Much of the binding site on this HEAT repeat domain-containing protein from Paenibacillus is helical surface, where acidic side chains lie among aromatic and aliphatic ones. A nanobody has to cover the nonpolar patches while compensating the charges it shields from water. All structures and binding outcomes here are computed, not measured.

Target sequence: MDSQPGSSVTYTEQHMELVRQGLRAIREYWQGANTVEKRSLLFCLDRYLDPYFGYELSFKEELIQLLERELFGCNVQIVKEDILQLLSEYASDRLDYLAEHLMDMDPELLPDAIYALGLTFNAAYLPIVTRFEQHEQPVVRAAATQALIELGRKQE

Starting nanobody: QVQLQESGGGLVQAGGSLRLSCAASGRVSSNLRFGWFRQAPGKEREFVTAISSRGRFANYADSVKGRFTISRDNAKNTAYLQMNSLKPEDTAVYYCAGIAKDPSSPTGYSHYWGQGTQVTVSS

Folding the sequences together gives this model.
């Protein structure tokens, strides 16, 4: 995990207006965007999803589902890492597409994907996460152990 | 059950630099976001900067962009605020803030605040 910000992308008022316009505008921008533009949009979404700023996006759940699918789409790793940070911080209780396709996740991203499932606090994901407790890589086993702890919290 | 403790405040000449630290302790979540706010005498508390849980995104108030840098060290559960090119108008009490997912909270999140550290920039 990086202890300092790397090269930061930025976003502008145009990105903020795009997010305020809604999911159709976001999807259209994304489809034509290069890596830097995708990262700028994700950065802007981080602001709009952060509970401290008090925005409420009516399309939040649909946005989360779009981002889940993009993890398995044609995106470079740095973009998928940004997506996983957003999912882990802001998804409410459902990441069904991620869970269903977890076995197909890029190996470098698998620990982060497992962490994101844990942070749903949704016990429905216990079975899929349990399958990773004996994974060959220690970092994946550690992620599974932590996620299982988190998935048990809401049942209390 | 997260406690935040700021350090590094003090008196500095205009144009100088300071580095603030905020150490998180207790049951620190892997998704803890850090932020810095400040409050000048007679003014409302205002946003300065925030950093995402893995440090991939950092937002800044316009008044500090290019001069202040937030960073974090997750092994130490600590956030830092590097303040360069300080101005007298940066004088304020600086507060560390934290936000983390909490399934028991009605909003889904818990908010934490430190006690604050004074930064004074003399002309």
């Amino acid at each position: 995990m990086d202890s300092q910000p790397g090269s930061s992308v930025t976003y502008t008022e145009q990105h903020m207006e795009l997010v305020r316009q809604g999911l159709r505008a976001i999807r259209e921008y994304w489809q034509g965007a290069n890596t830097v533009e995708k990262r700028s949009l994700l950065f802007c979404l981080d602001r709009y999803l952060d509970p401290y700023f008090g925005y409420e996006l009516s399309f939040k759940e649909e946005l989360i589902q779009l981002l889940e699918r993009e993890l398995f789409g044609c995106n470079v790793q740095i973009v998928k890492e940004d997506i996983l940070q957003l999912l882990s911080e802001y998804a409410s209780d459902r990441l069904d597409y991620l869970a269903e396709h977890l076995m197909d996740m890029d190996p470098e991203l698998l620990p982060d994907a497992i962490y994101a499932l844990g942070l749903t606090f949704n016990a429905a994901y216990l079975p899929i996460v349990t399958r990773f407790e004996q994974h060959e890589q220690p970092v994946v086993r550690a992620a599974a152990t932590q996620a299982l702890i988190e998935l048990g919290r809401k049942q209390e | 059950q997260v406690q935040l403790q700021e350090s590094g405040g003090g008196l500095v000449q205009a144009g100088g630099s300071l580095r603030l630290s905020c150490a998180a302790s207790g049951r620190v979540s892997s998704n803890l976001r850090f932020g810095w706010f400040r409050q000048a005498p007679g003014k409302e508390r205002e946003f300065v900067t925030a950093i995402s849980s893995r440090g991939r995104f950092a937002n800044y108030a316009d008044s500090v962009k290019g001069r202040f840098t937030i960073s974090r060290d997750n092994a130490k559960n600590t956030a830092y605020l590097q303040m360069n090119s300080l101005k007298p108008e940066d004088t304020a009490v600086y507060y560390c803030a934290g936000i983390a997912k909490d399934p028991s909270s009605p909003t889904g999140y818990s908010h934490y605040w430190g006690q604050g550290t004074q930064v004074t920039v003399s002309s």

Residues are numbered sequentially along each chain, not by an antibody scheme. All changes are in the nanobody, and each mutant is built on and compared with the current lead, initially the starting design.

## Mutant 1

Changing isoleucine 99 and lysine 101, both in CDR3, to arginine improves the modelled interface. Ile99 packs against target Pro51 and Tyr52; Arg99 keeps the proline contact and forms salt bridges with target Asp50 and Glu89, a plausible benefit on this acidic surface. Arg101 retains the lysine's hydrogen bonds to the target backbone and adds one at Ser92. This mutant becomes the current lead.

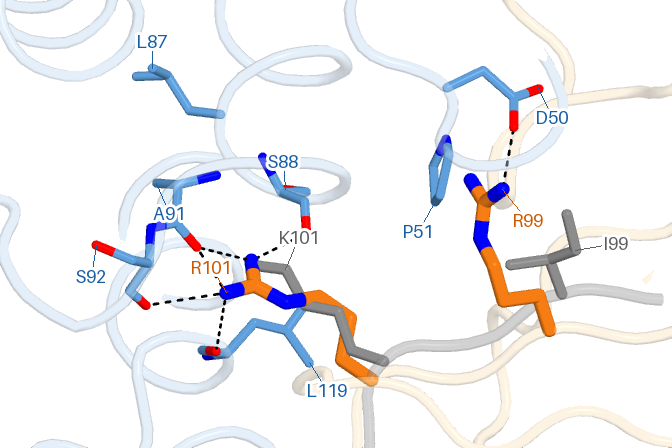
Arginines 99 and 101 near target Asp50, Pro51, Ser88 and Leu119, with old side chains gray, new ones orange and target residues blue. The close-ups each come from a single predicted structure, whose polar contacts are dashed; the text follows the consensus of the predictions, so the two can differ.

## Mutant 2

With arginine 56 to glutamine and serine 104 to asparagine, the modelled interface improves. In CDR2, Gln56 gives up salt bridges to target Glu81 and Asp82 but hydrogen-bonds to the Glu81 backbone and removes a positive charge near target Arg39. In CDR3, Asn104 bonds to the backbone of target Arg153 and Gln155, where serine has no stable contact. Both changes are carried forward.

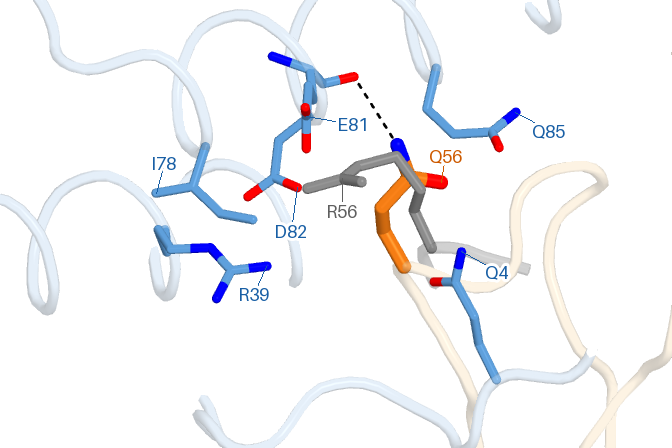
Arginine 56 to glutamine, near target Arg39, Glu81 and Asp82.

## Mutant 3

The modelled interface deteriorates with serine 52 to glycine and asparagine 104 to serine. Glycine loses the CDR2 hydrogen bond to target Gln85, and Ser104 loses the bonds to the target backbone. Either loss could be responsible.

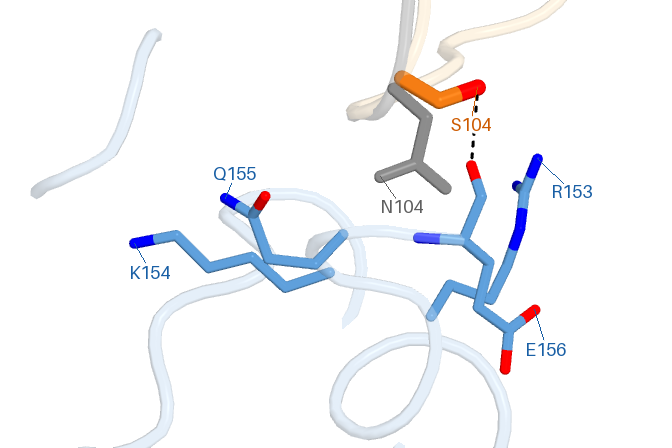
Asparagine 104 to serine, near target Arg153 and Gln155.

## Mutant 4

Glycine 55 to tryptophan, with tyrosine 109 to glutamine, makes the modelled interface deteriorate. Trp55 adds packing against target Glu81, Gln85 and Asp112. That apparently fails to offset the loss in CDR3, where Tyr109 rests on target Pro51 and bonds to the Glu89 backbone, and glutamine does neither.

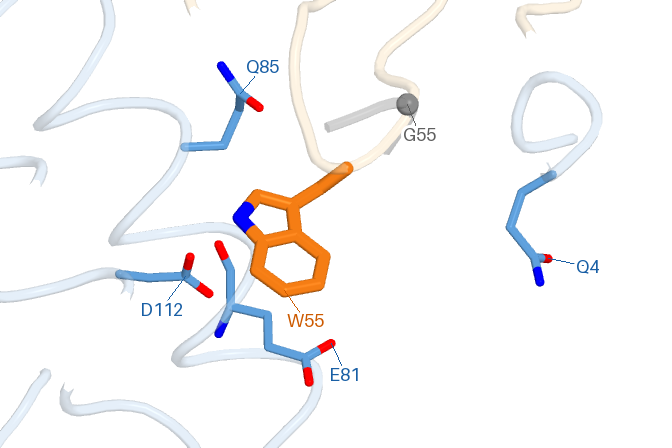
Glycine 55 to tryptophan, near target Glu81, Gln85 and Asp112.

## Mutant 5

After serine 29 to aspartate and phenylalanine 57 to histidine, the modelled interface deteriorates. Asp29 in CDR1 brings a like charge close to target Glu150. His57 keeps most of the phenylalanine's contacts, but its more polar ring may suit target Phe43 and Leu86 less well.

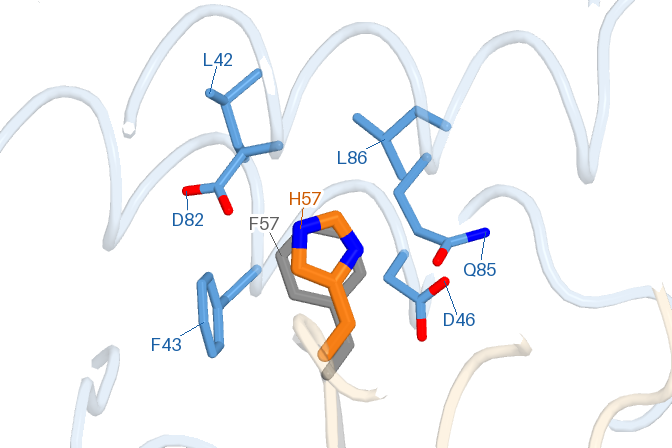
Phenylalanine 57 to histidine, near target Leu42, Phe43 and Leu86.

## Mutant 6

Asparagine 31 to aspartate and phenylalanine 57 to serine yield a modelled interface that deteriorates. Asp31 lies against target Leu119 as asparagine does, but now puts a charge there. Ser57 reaches only target Phe43, probably leaving the surrounding patch poorly covered.

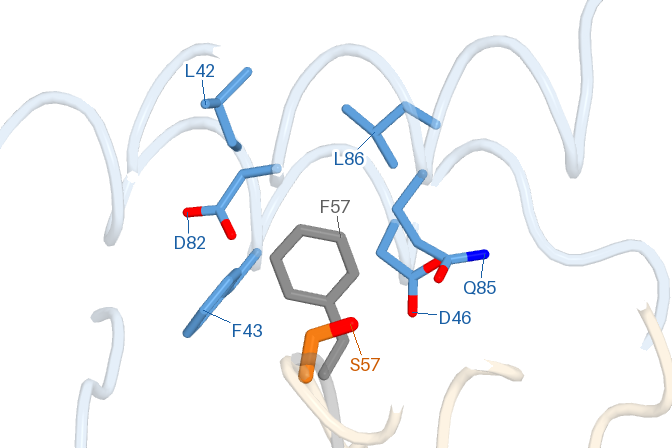
Phenylalanine 57 to serine, near target Phe43, Asp46 and Leu86.

## Mutant 7

Combining glycine 55 to lysine with arginine 99 to glutamine causes the modelled interface to deteriorate. Lys55, like glycine, only grazes the target. Gln99 replaces the salt bridges to target Asp50 and Glu89 with a neutral hydrogen bond to Asp50, suggesting that charge matters here.

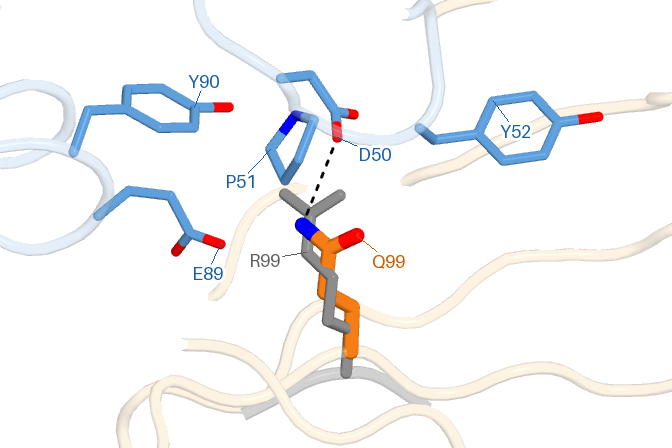
Arginine 99 to glutamine, near target Asp50 and Glu89.

## Mutant 8

When serine 52 and phenylalanine 57 both become tyrosine, the modelled interface deteriorates sharply. Tyr52 trades a hydrogen bond with target Gln85 for one with Asp46, while Tyr57 bonds to target Asp82 and the Arg39 backbone but leaves Gln85 and Leu86. Nanobody residues 54 and 56 lose hydrogen bonds too, so the two rings may crowd CDR2.

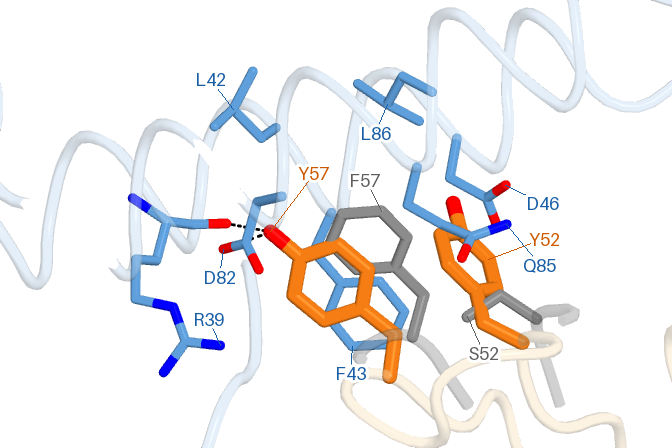
Tyrosines 52 and 57 near target Arg39, Asp46, Asp82 and Gln85.

## Mutant 9

Arginine 54 to lysine and tyrosine 109 to threonine make the modelled interface deteriorate. Lysine preserves the salt bridge to target Asp112 but not the arginine's packing against it and Gln85. Thr109 loses the tyrosine's hold on target Pro51 and Glu89.

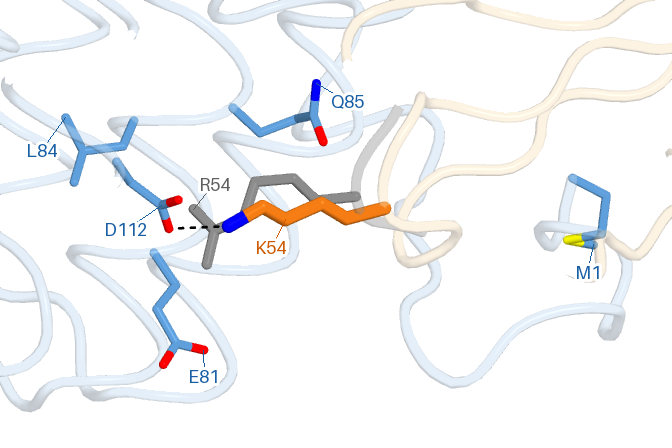
Arginine 54 to lysine, near target Gln85 and Asp112.

## Mutant 10

With serine 30 to tyrosine and arginine 101 to glycine, the modelled interface deteriorates greatly. Tyr30 extends a CDR1 contact with target Tyr115 to Leu119 and Gln146. Glycine, however, abandons hydrogen bonds to the backbone of target Ser88, Ala91, Ser92 and Leu119, the likelier cause.

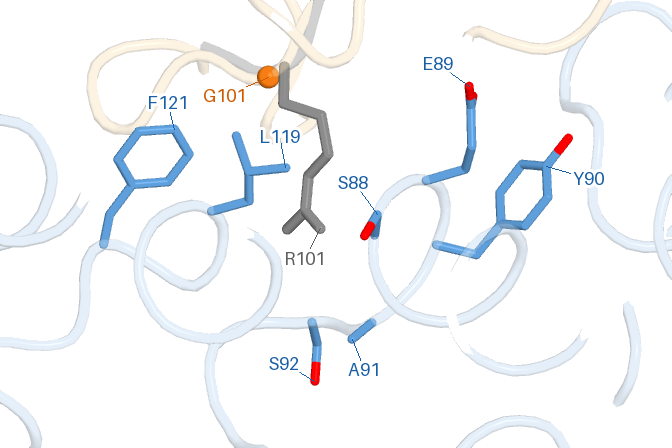
Arginine 101 to glycine, near target Ser88, Ala91, Ser92 and Leu119.

## Mutant 11

The modelled interface deteriorates on changing serine 52 to leucine and tyrosine 109 to phenylalanine. Both new residues pack against the target, but each lacks a hydroxyl, and the hydrogen bonds to target Gln85 and the Glu89 backbone disappear. Packing alone seems an inadequate substitute.

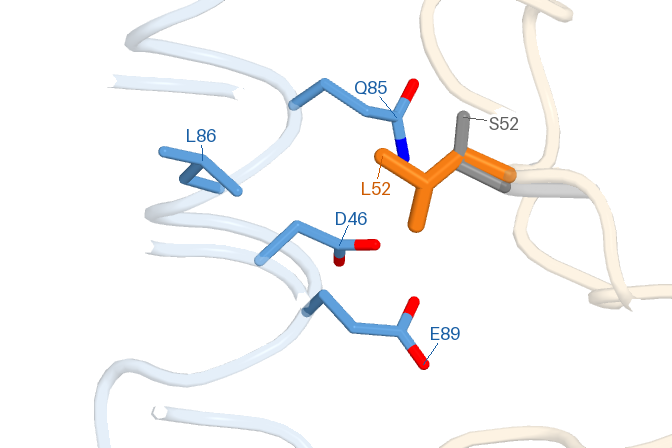
Serine 52 to leucine, near target Asp46, Gln85 and Glu89.

## Mutant 12

Changing asparagines 59 and 104 to glutamate leaves the modelled interface essentially unchanged. Glu59 keeps the hydrogen bond to target Tyr11 and gains a salt bridge with target Arg47, whereas Glu104 loses the bonds to the target backbone. The effects may cancel, and the current lead stays.

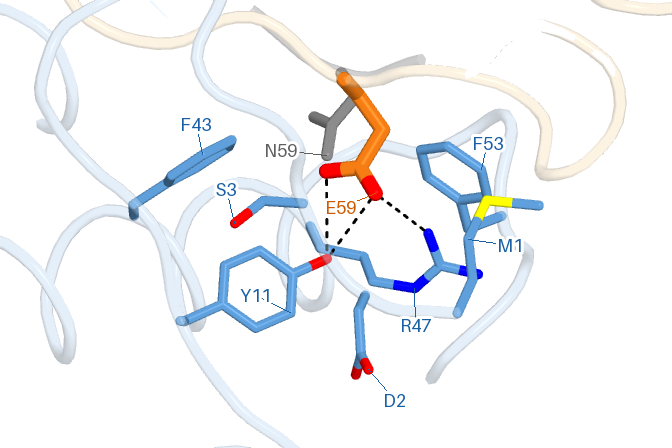
Asparagine 59 to glutamate, near target Tyr11, Arg47 and Phe53.

## Mutant 13

For arginine 33 to asparagine with arginine 54 to tyrosine, the modelled interface deteriorates. Asn33 in CDR1 forfeits salt bridges to target Asp46 and Asp50 and a hydrogen bond to Tyr90. Tyr54 packs more broadly but cannot form a salt bridge with target Asp112. The lost charge pairing probably dominates.

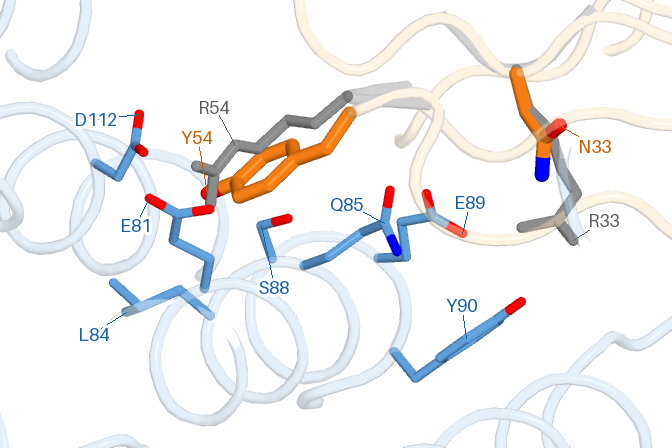
Asparagine 33 and tyrosine 54 near target Glu89, Tyr90 and Asp112.

## Mutant 14

Arginine 54 to valine plus aspartate 102 to glycine makes the modelled interface deteriorate markedly. Each change removes a salt bridge, to target Asp112 and Arg153 respectively. Glycine may also loosen CDR3, since nanobody Arg101 loses its backbone bond to target Arg153.

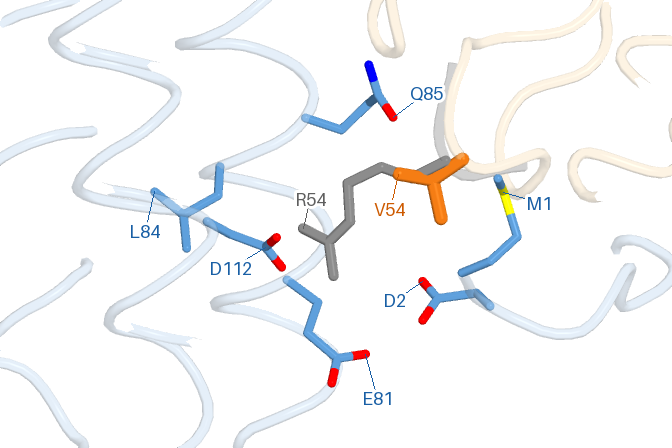
Arginine 54 to valine, near target Gln85 and Asp112.

## Mutant 15

The modelled interface holds about level with glycine 55 to serine and phenylalanine 57 to leucine. Ser55 makes only glancing contact. Leu57 still covers target Phe43 and Leu86, though not Leu42 or Asp82, suggesting that an aromatic ring is dispensable. The current lead is retained.

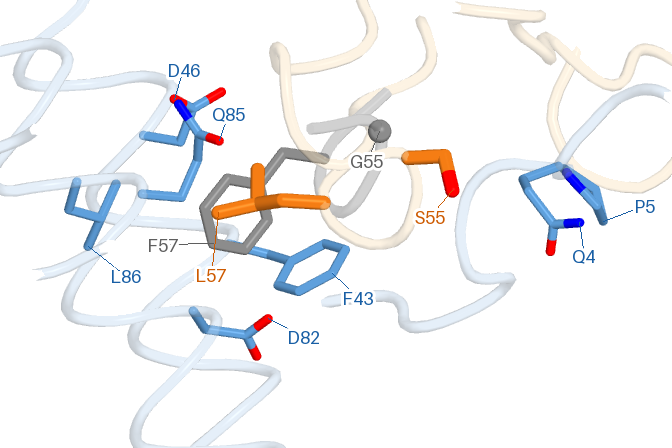
Serine 55 and leucine 57 near target Gln4, Phe43 and Leu86.

## Mutant 16

Following arginine 101 to valine and tyrosine 109 to tryptophan, the modelled interface deteriorates. Valine still touches target Glu89 and Phe121, and tryptophan lies against target Pro51 and Tyr90. Neither reproduces its predecessor's hydrogen bonds to the target backbone, which may explain the decline.

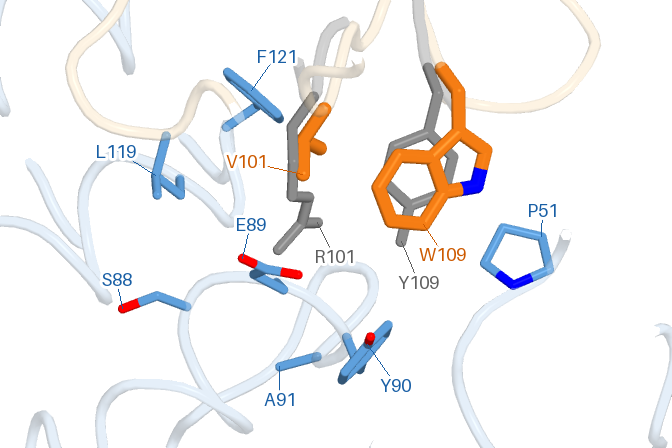
Valine 101 and tryptophan 109 near target Pro51, Glu89, Tyr90 and Phe121.

## Mutant 17

With arginine 54 to glutamate and arginine 99 to serine, the modelled interface deteriorates. Glu54 keeps its backbone bond to target Gln85 but has the wrong charge for target Asp112. Ser99 makes no stable contact, giving up the salt bridges to target Asp50 and Glu89.

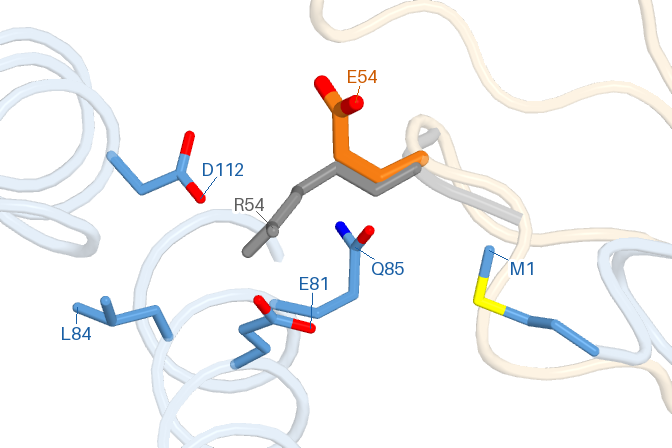
Arginine 54 to glutamate, near target Glu81, Gln85 and Asp112.

## Mutant 18

Phenylalanine 57 to leucine, with alanine 58 to threonine, improves the modelled interface. Leucine keeps the ring's contacts except target Leu42, while Thr58, like alanine, only brushes target Phe43. Nanobody Arg33 regains a salt bridge to target Glu89, but the contacts do not clearly explain the gain. Both changes are kept.

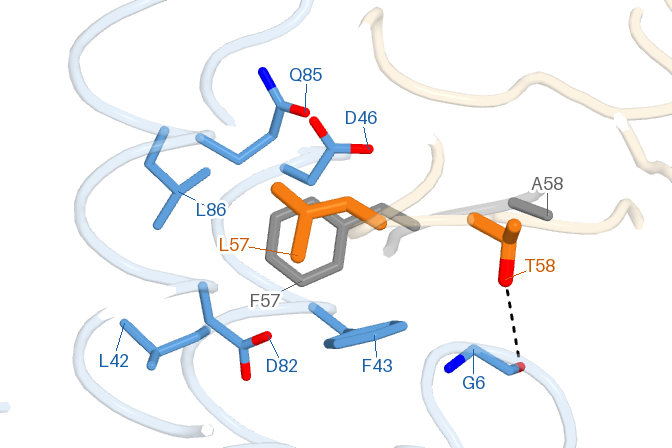
Leucine 57 and threonine 58 near target Leu42, Phe43 and Leu86.

## What the predictions favor

Mutant 18 is the best design overall, combining Gln56, Leu57, Thr58, Arg99, Arg101 and Asn104. Its interface is confidently modelled and greatly improved over the start.

Final nanobody: QVQLQESGGGLVQAGGSLRLSCAASGRVSSNLRFGWFRQAPGKEREFVTAISSRGQLTNYADSVKGRFTISRDNAKNTAYLQMNSLKPEDTAVYYCAGRARDPNSPTGYSHYWGQGTQVTVSS

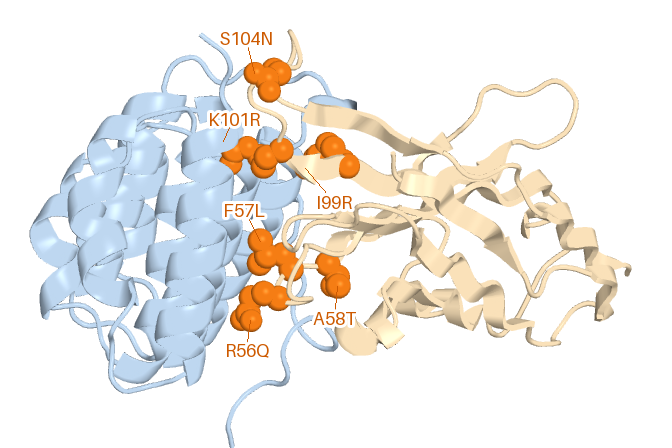
The final complex, with the target pale blue, the nanobody pale orange and side chains that differ from the start as orange spheres.

Because changes come in pairs, individual preferences are inferences. The predictions favor arginine at nanobody positions 33 and 99, facing the target's Asp46, Asp50 and Glu89 cluster, and at 54, facing target Asp112. Nanobody Asp102 supplies the opposite charge for target Arg153.

Exposed target backbone appears to want hydrogen-bond donors, provided by nanobody Arg101, Asn104 and Tyr109. Position 52 suits a small polar serine beside target Gln85, position 56 accepts neutral glutamine, and position 57 suits leucine or phenylalanine against target Phe43 and Leu86.

The predictions disfavor breaking these charge pairs, placing acids near the target's carboxylates, putting polar residues at 57, crowding CDR2 with rings, and exchanging hydrogen bonds for bulk alone.